Interviewer: The target is the IST1 homolog from rosids: MSMLDSFFSKGFKAAKCKTLLKLTIPRIKLLRNRREIQIKQMRRDIAKLLETGQEATARIRVEHIIREEKMMAAQEILELFCELIAVRLPIIEAQRECPLDLKEAISSVCFAAPRCADLPELLQVQMLFVSKYGKEFVAAATELMPDCGVNRQRI

The starting design is a 68-residue minibinder: DKKDDKDDDDDDDDEDDKKIEKLLEKIAKKLLELIVQGKKGDVSDDTIKIWKEIDKAYDKALKLVDKQ

Structure prediction before any mutation:
């Protein structure tokens, strides 16, 4: 048995991951605050459009609100996953393989990382999970491969 | 800047950790201010100012994290 095996096995920076998650969680709350204010303004704009007979334009603006509400709902789910991961980092650090009951949370964060430019911490979290579980695990989550753990209805 | 009048030659990582924790506390405090202010009404100049303060705190915190 080679000492080189122990050299290659330990690269996960759990403390850095925890700090990034502790930064991500309140950033999601900040973004929700900003979006709620933005949606309130869009509703007022829609009311004015309807008052002036611009129904087709108002309909397009309603579709924009629906997309913003879906993003908020997805980021609320990501907030819960970030909290769970942060609490369970000792378990993640102690095991080589991804714990089965954390696979959805970890995969969903990896999936979301390139898709949420307004959560820049997640790209760094994703890279830390590359160092822990390998590129193939993270790529499966990012591309929504079968059995990656991401729940499409929830995200 | 005045934090260096004592000799703490083995504690650079501890100092950065303390700075990050203070930034997290500032972010939490300012976020609470946003929530309270949002209950009072629409976007104001104060709201935008608080957003900018939070953004600056995140920039500082992420730079410190990148050193790790």
């Amino acid at each position: 048995m080679s000492m080189l095996d122990s050299f290659f096995s330990k690269g996960f920076k759990a403390a850095k991951c925890k700090t990034l998650l502790k930064l991500t969680i309140p950033r999601i709350k900040l973004l929700r605050n900003r979006r709620e204010i933005q949606i309130k303004q869009m509703r007022r704009d829609i009311a004015k459009l309807l008052e002036t007979g611009q129904e087709a334009t108002a309909r397009i603006r309603v579709e924009h609100i629906i997309r913003e509400e879906k993003m908020m709902a997805a980021q609320e789910i990501l907030e819960l996953f970030c909290e769970l991961i942060a609490v369970r980092l000792p378990i993640i650090e102690a095991q080589r393989e991804c714990p089965l009951d954390l696979k959805e949370a970890i995969s969903s964060v990896c999936f979301a990382a390139p898709r949420c430019a307004d959560l820049p911490e997640l790209l760094q979290v994703q890279m830390l999970f590359v160092s822990k579980y390998g590129k193939e695990f993270v790529a499966a989550a990012t591309e929504l491969m079968p059995d990656c753990g991401v729940n499409r209805q929830r995200i | 800047d005045k934090k260096d009048d004592k000799d703490d030659d083995d504690d650079d990582d501890d100092e950065d950790d303390k700075k990050i924790e203070k930034l997290l506390e500032k972010i939490a405090k300012k976020l609470l201010e946003l929530i309270v202010q949002g209950k009072k009404g629409d976007v104001s100049d104060d709201t935008i100012k608080i957003w900018k303060e939070i953004d600056k705190a995140y920039d500082k915190a992420l730079k410190l994290v990148d050193k790790q």

Where do they meet?

Designer: Two binder helices cover a mostly helical site, where the target's nonpolar Leu20, Leu23, Pro26, Leu30 and Ile37 lie among polar Asn33 and basic residues such as Lys22, Arg27 and Arg34. All structures and binding effects here are computed, not measured. Each variant is compared with the parent, the best design so far.

Interviewer: What do I20N and W51D do to the binder?

Designer: The variant scores far below the parent. In helix 2, Trp51 hydrogen-bonds to target Asn33 and lies against Arg34 and Ile37; aspartate makes only a salt bridge to Arg34. In helix 1, position 20 loses a faint touch on target Thr19. The binder also shifts, and either edit could be responsible.

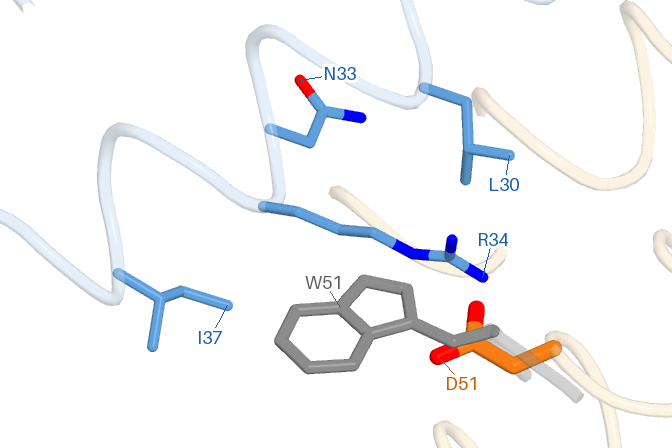
W51D near target Asn33, Arg34 and Ile37, with the old side chain gray, the new one orange and target residues blue. In every panel, a dashed line is a polar contact in that particular model; only those that persist from model to model count as bonds in the text.

Interviewer: How about W51Y with Y58R?

Designer: That is predicted to impair binding severely. The parent's Tyr58 rests on target Leu23 and Arg27 and hydrogen-bonds to their backbone. Arginine might be repelled by Arg27, but the variant has no reliable placement to confirm this.

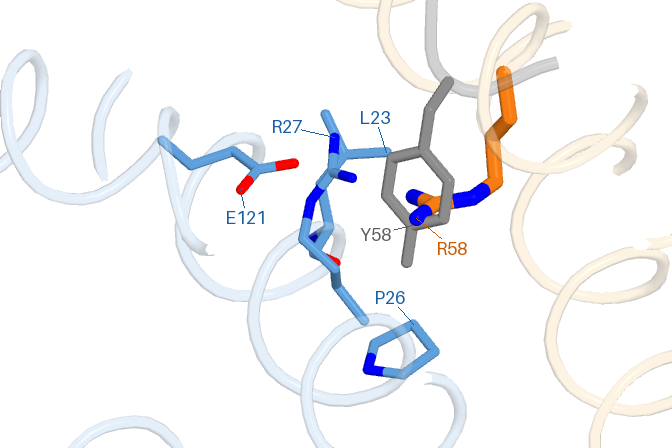
Y58R overlaid on the parent's pose, near target Leu23 and Arg27.

Interviewer: And E21K with D66Y?

Designer: They are predicted to be tolerated, without gain, so the parent stays. Binder position 21 gives up its salt bridge to target Lys22, while Tyr66 leans on target Gln124 in place of a hydrogen bond. Neither polar link seems essential.

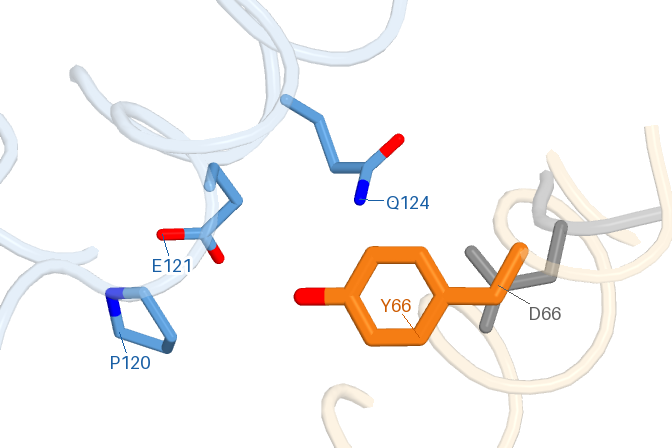
D66Y beside target Pro120, Glu121 and Gln124.

Interviewer: What does W51Q do alone?

Designer: It scores level with the parent and is not kept. Glutamine only grazes target Arg34, and binder Val43 loses contact with target Ile37. The large ring appears dispensable despite its contacts.

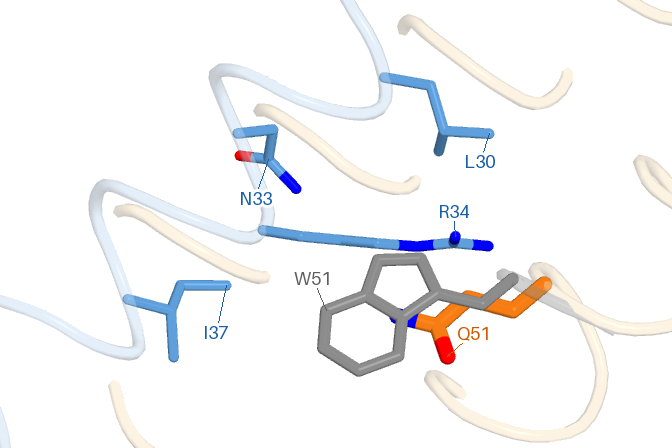
W51Q with target Leu30, Asn33, Arg34 and Ile37.

Interviewer: What about L31E with W51Y?

Designer: This variant is far less likely to bind, by the model, and its position is uncertain. The parent's Leu31, in helix 1, nestles against target Pro26, Lys29 and Leu30. Burying a carboxylate there would plausibly be costly, though W51Y, present in both this pair and an earlier damaging one, may contribute.

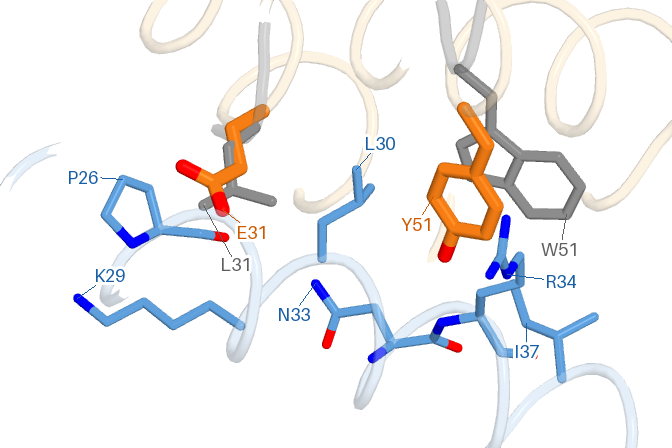
W51Y and L31E with target Pro26, Lys29, Leu30 and Arg34.

Interviewer: And L31F?

Designer: It is predicted to diminish binding. Phenylalanine keeps target Lys29 and Leu30 but trades Pro26 for Asn33, and binder Ile27 also comes off Pro26. Shape seems to matter here as well as hydrophobicity.

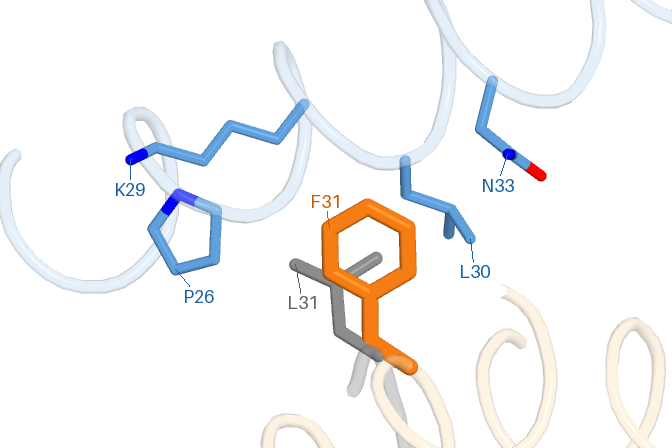
L31F among target Pro26, Lys29, Leu30 and Asn33.

Interviewer: What happens with G38S?

Designer: It is predicted to improve binding, and this variant becomes the parent. Gly38, in helix 1, has no stable contact, whereas serine's hydroxyl hydrogen-bonds to target Asn33. That bond may explain the gain, even with binder Asp42 losing its salt bridge to target Lys40. Serine also generally suits helices better than glycine.

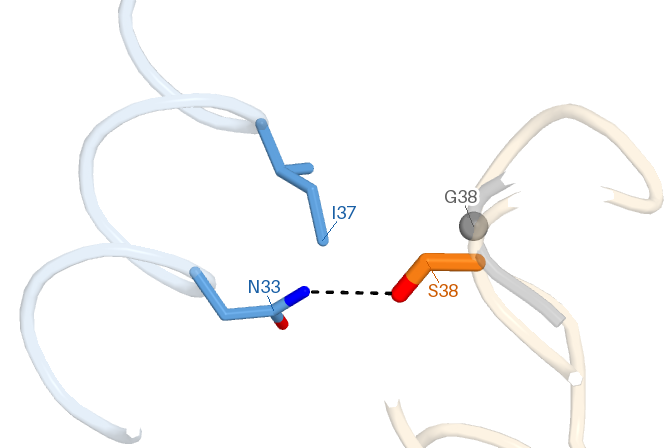
G38S beside target Asn33 and Ile37.

Interviewer: On that parent, what do L31F and V65A do?

Designer: Together they score below it. Phenylalanine again leaves target Pro26, and binder Ser38 loses its hydrogen bond. In helix 2, Val65 sits against target Lys16 and Leu20, which the shorter alanine merely brushes, so both edits may loosen the fit.

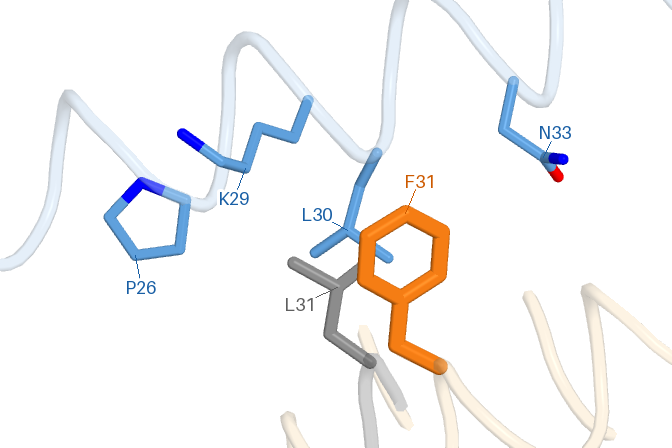
L31F, from the pair with V65A, near target Pro26, Leu30 and Asn33.

Interviewer: And L31F alone on this parent?

Designer: It is predicted to be damaging. The ring again meets target Asn33 instead of Pro26, and binder Ile27 again loses that proline. The penalty therefore arises even without V65A.

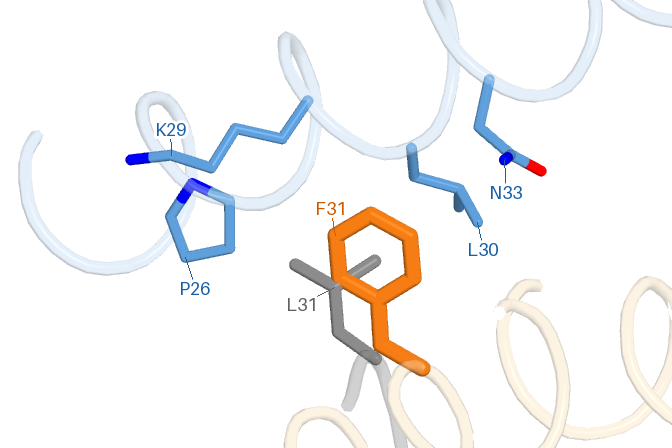
L31F with target Pro26, Lys29, Leu30 and Asn33.

Interviewer: How do I27K and D55S fare?

Designer: They score far below the parent, with no trustworthy bound arrangement. Lysine puts a charge where Ile27 covers target Pro26, and serine cannot reproduce Asp55's salt bridge to target Arg34. Either could hurt against such a basic surface.

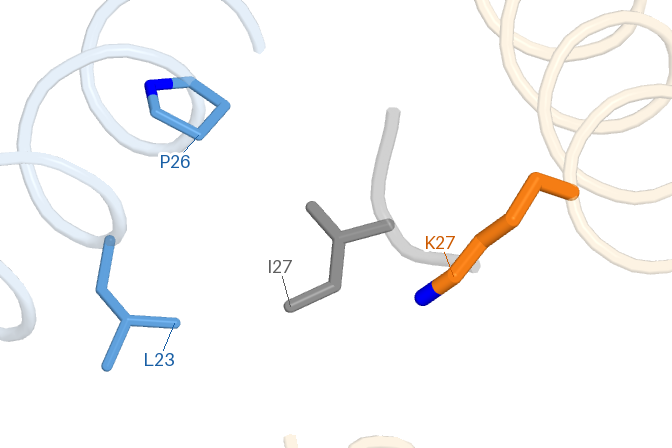
I27K superimposed on the parent's pose, near target Leu23 and Pro26.

Interviewer: What about L24N with D55E?

Designer: The pair is predicted to impair binding. Glutamate preserves the salt bridge to target Arg34, but asparagine only skims target Lys22 and Leu23, where Leu24 fits closely. Lost nonpolar packing is the likelier cause, though it is not isolated.

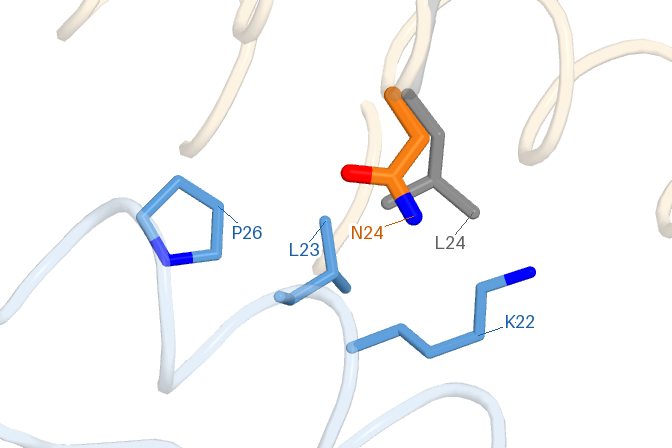
L24N beside target Lys22, Leu23 and Pro26.

Interviewer: And W51Q with Y58L?

Designer: These are predicted to boost binding, and both join Ser38 in the new parent. Where Trp51 rests only on target Arg34, glutamine also reaches Leu30 and hydrogen-bonds to Asn33. Leu58 loses tyrosine's hydrogen bonds but still contacts target Leu23 and Arg27, and binder Asp59 gains a salt bridge to Arg27. W51Q alone is neutral on the earlier parent, so I cannot credit either edit separately.

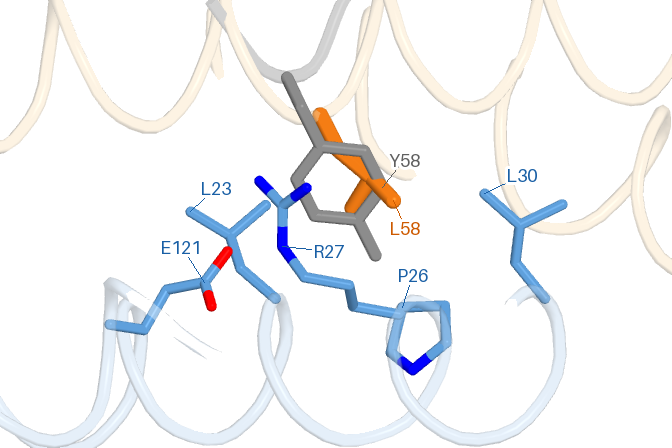
Y58L among target Leu23, Pro26, Arg27 and Leu30.

Interviewer: What do S38T and Q68E do?

Designer: The variant is about as likely to bind, by the model, so the parent stays. Threonine keeps the hydrogen bond to target Asn33 and adds contact with Ile37. At the binder's tail, glutamate loses a backbone hydrogen bond to target Lys13. These effects may be small or may cancel.

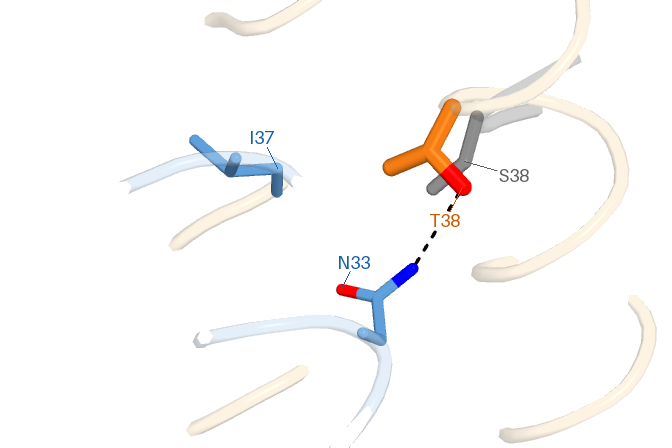
S38T next to target Asn33 and Ile37.

Interviewer: How about V43A with Q68L?

Designer: Predicted binding is essentially unchanged, and neither is carried forward. In the binder's loop, alanine scarcely reaches target Ile37, which valine lies against. Leu68 retains the bond to target Lys13, as expected for a backbone interaction.

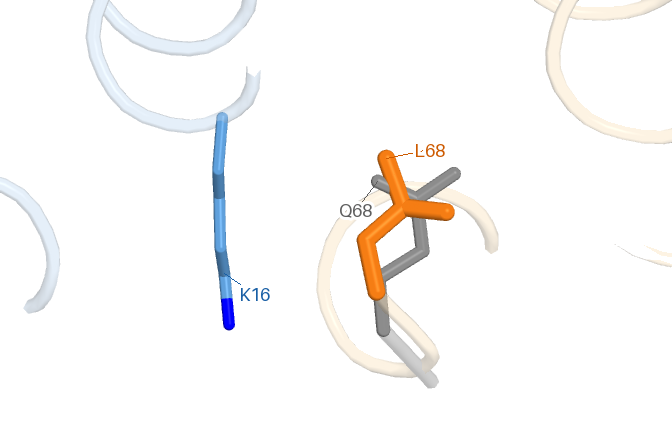
Q68L near target Lys16.

Interviewer: What about I54R?

Designer: It is predicted to be severely damaging, and the binder cannot be placed with confidence. Ile54, in helix 2, presses against target Leu30. A long, charged side chain probably cannot be accommodated in that nonpolar contact, especially with target arginines nearby.

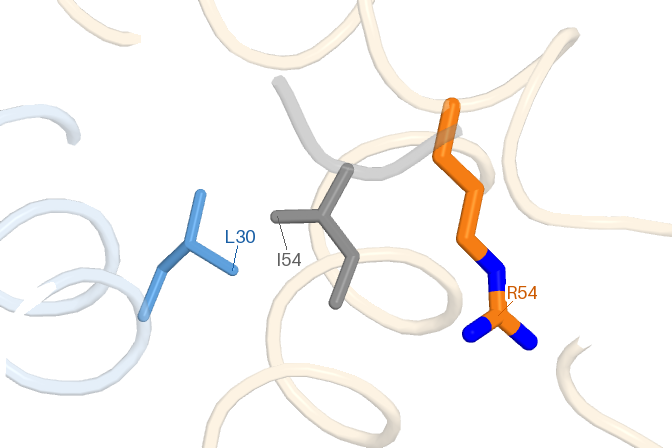
I54R laid onto the parent's pose, beside target Leu30.

Interviewer: And I27M with A61R?

Designer: By the model, this variant is much less likely to bind, and no dependable pose emerges. In the parent, Ile27 meets target Pro26 and little Ala61 tucks against target Leu23. Arginine may crowd that spot, but methionine could also disturb the packing.

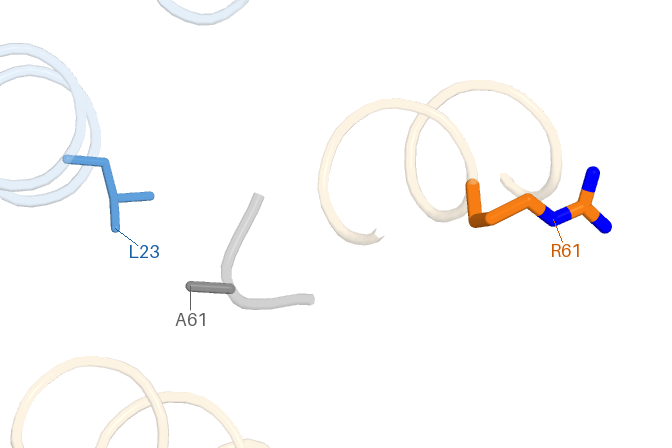
A61R overlaid on the parent's pose, beside target Leu23.

Interviewer: Which design comes out best?

Designer: The one carrying G38S, W51Q and Y58L, which scores above the start and has a confidently predicted interface: DKKDDKDDDDDDDDEDDKKIEKLLEKIAKKLLELIVQSKKGDVSDDTIKIQKEIDKALDKALKLVDKQ

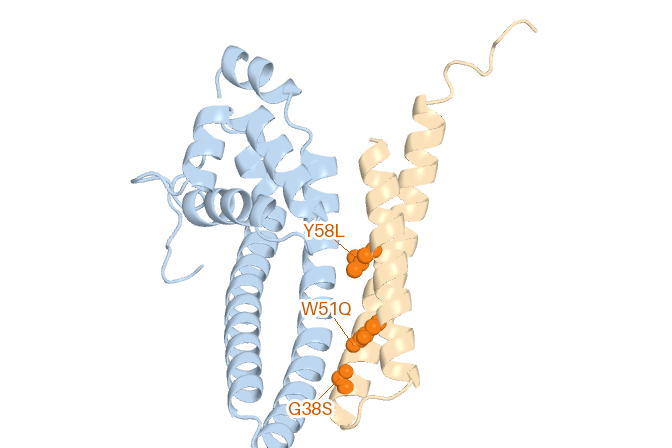
The final complex, with the target pale blue, the binder pale orange and side chains that differ from the start as orange spheres.

Interviewer: So what does this target want from a binder?

Designer: The predictions favor an aliphatic core, with binder Leu24, Ile27, Leu31, Ile54, Leu58 and a small Ala61 covering target Leu23, Pro26 and Leu30, and binder Val65 extending it to target Leu20. Beside that core, they favor neutral hydrogen-bonding partners for target Asn33: serine or threonine at 38, and glutamine at 51 when paired with Leu58. Binder Asp55 and Asp59 complement target Arg27 and Arg34, while positions 21, 43, 66 and 68 look permissive.

They disfavor phenylalanine at 31 and arginine at 54, each on its own. Paired edits also suggest, less firmly, avoiding a polar side chain at 24 and charges at 27, 31, 51, 58 and 61.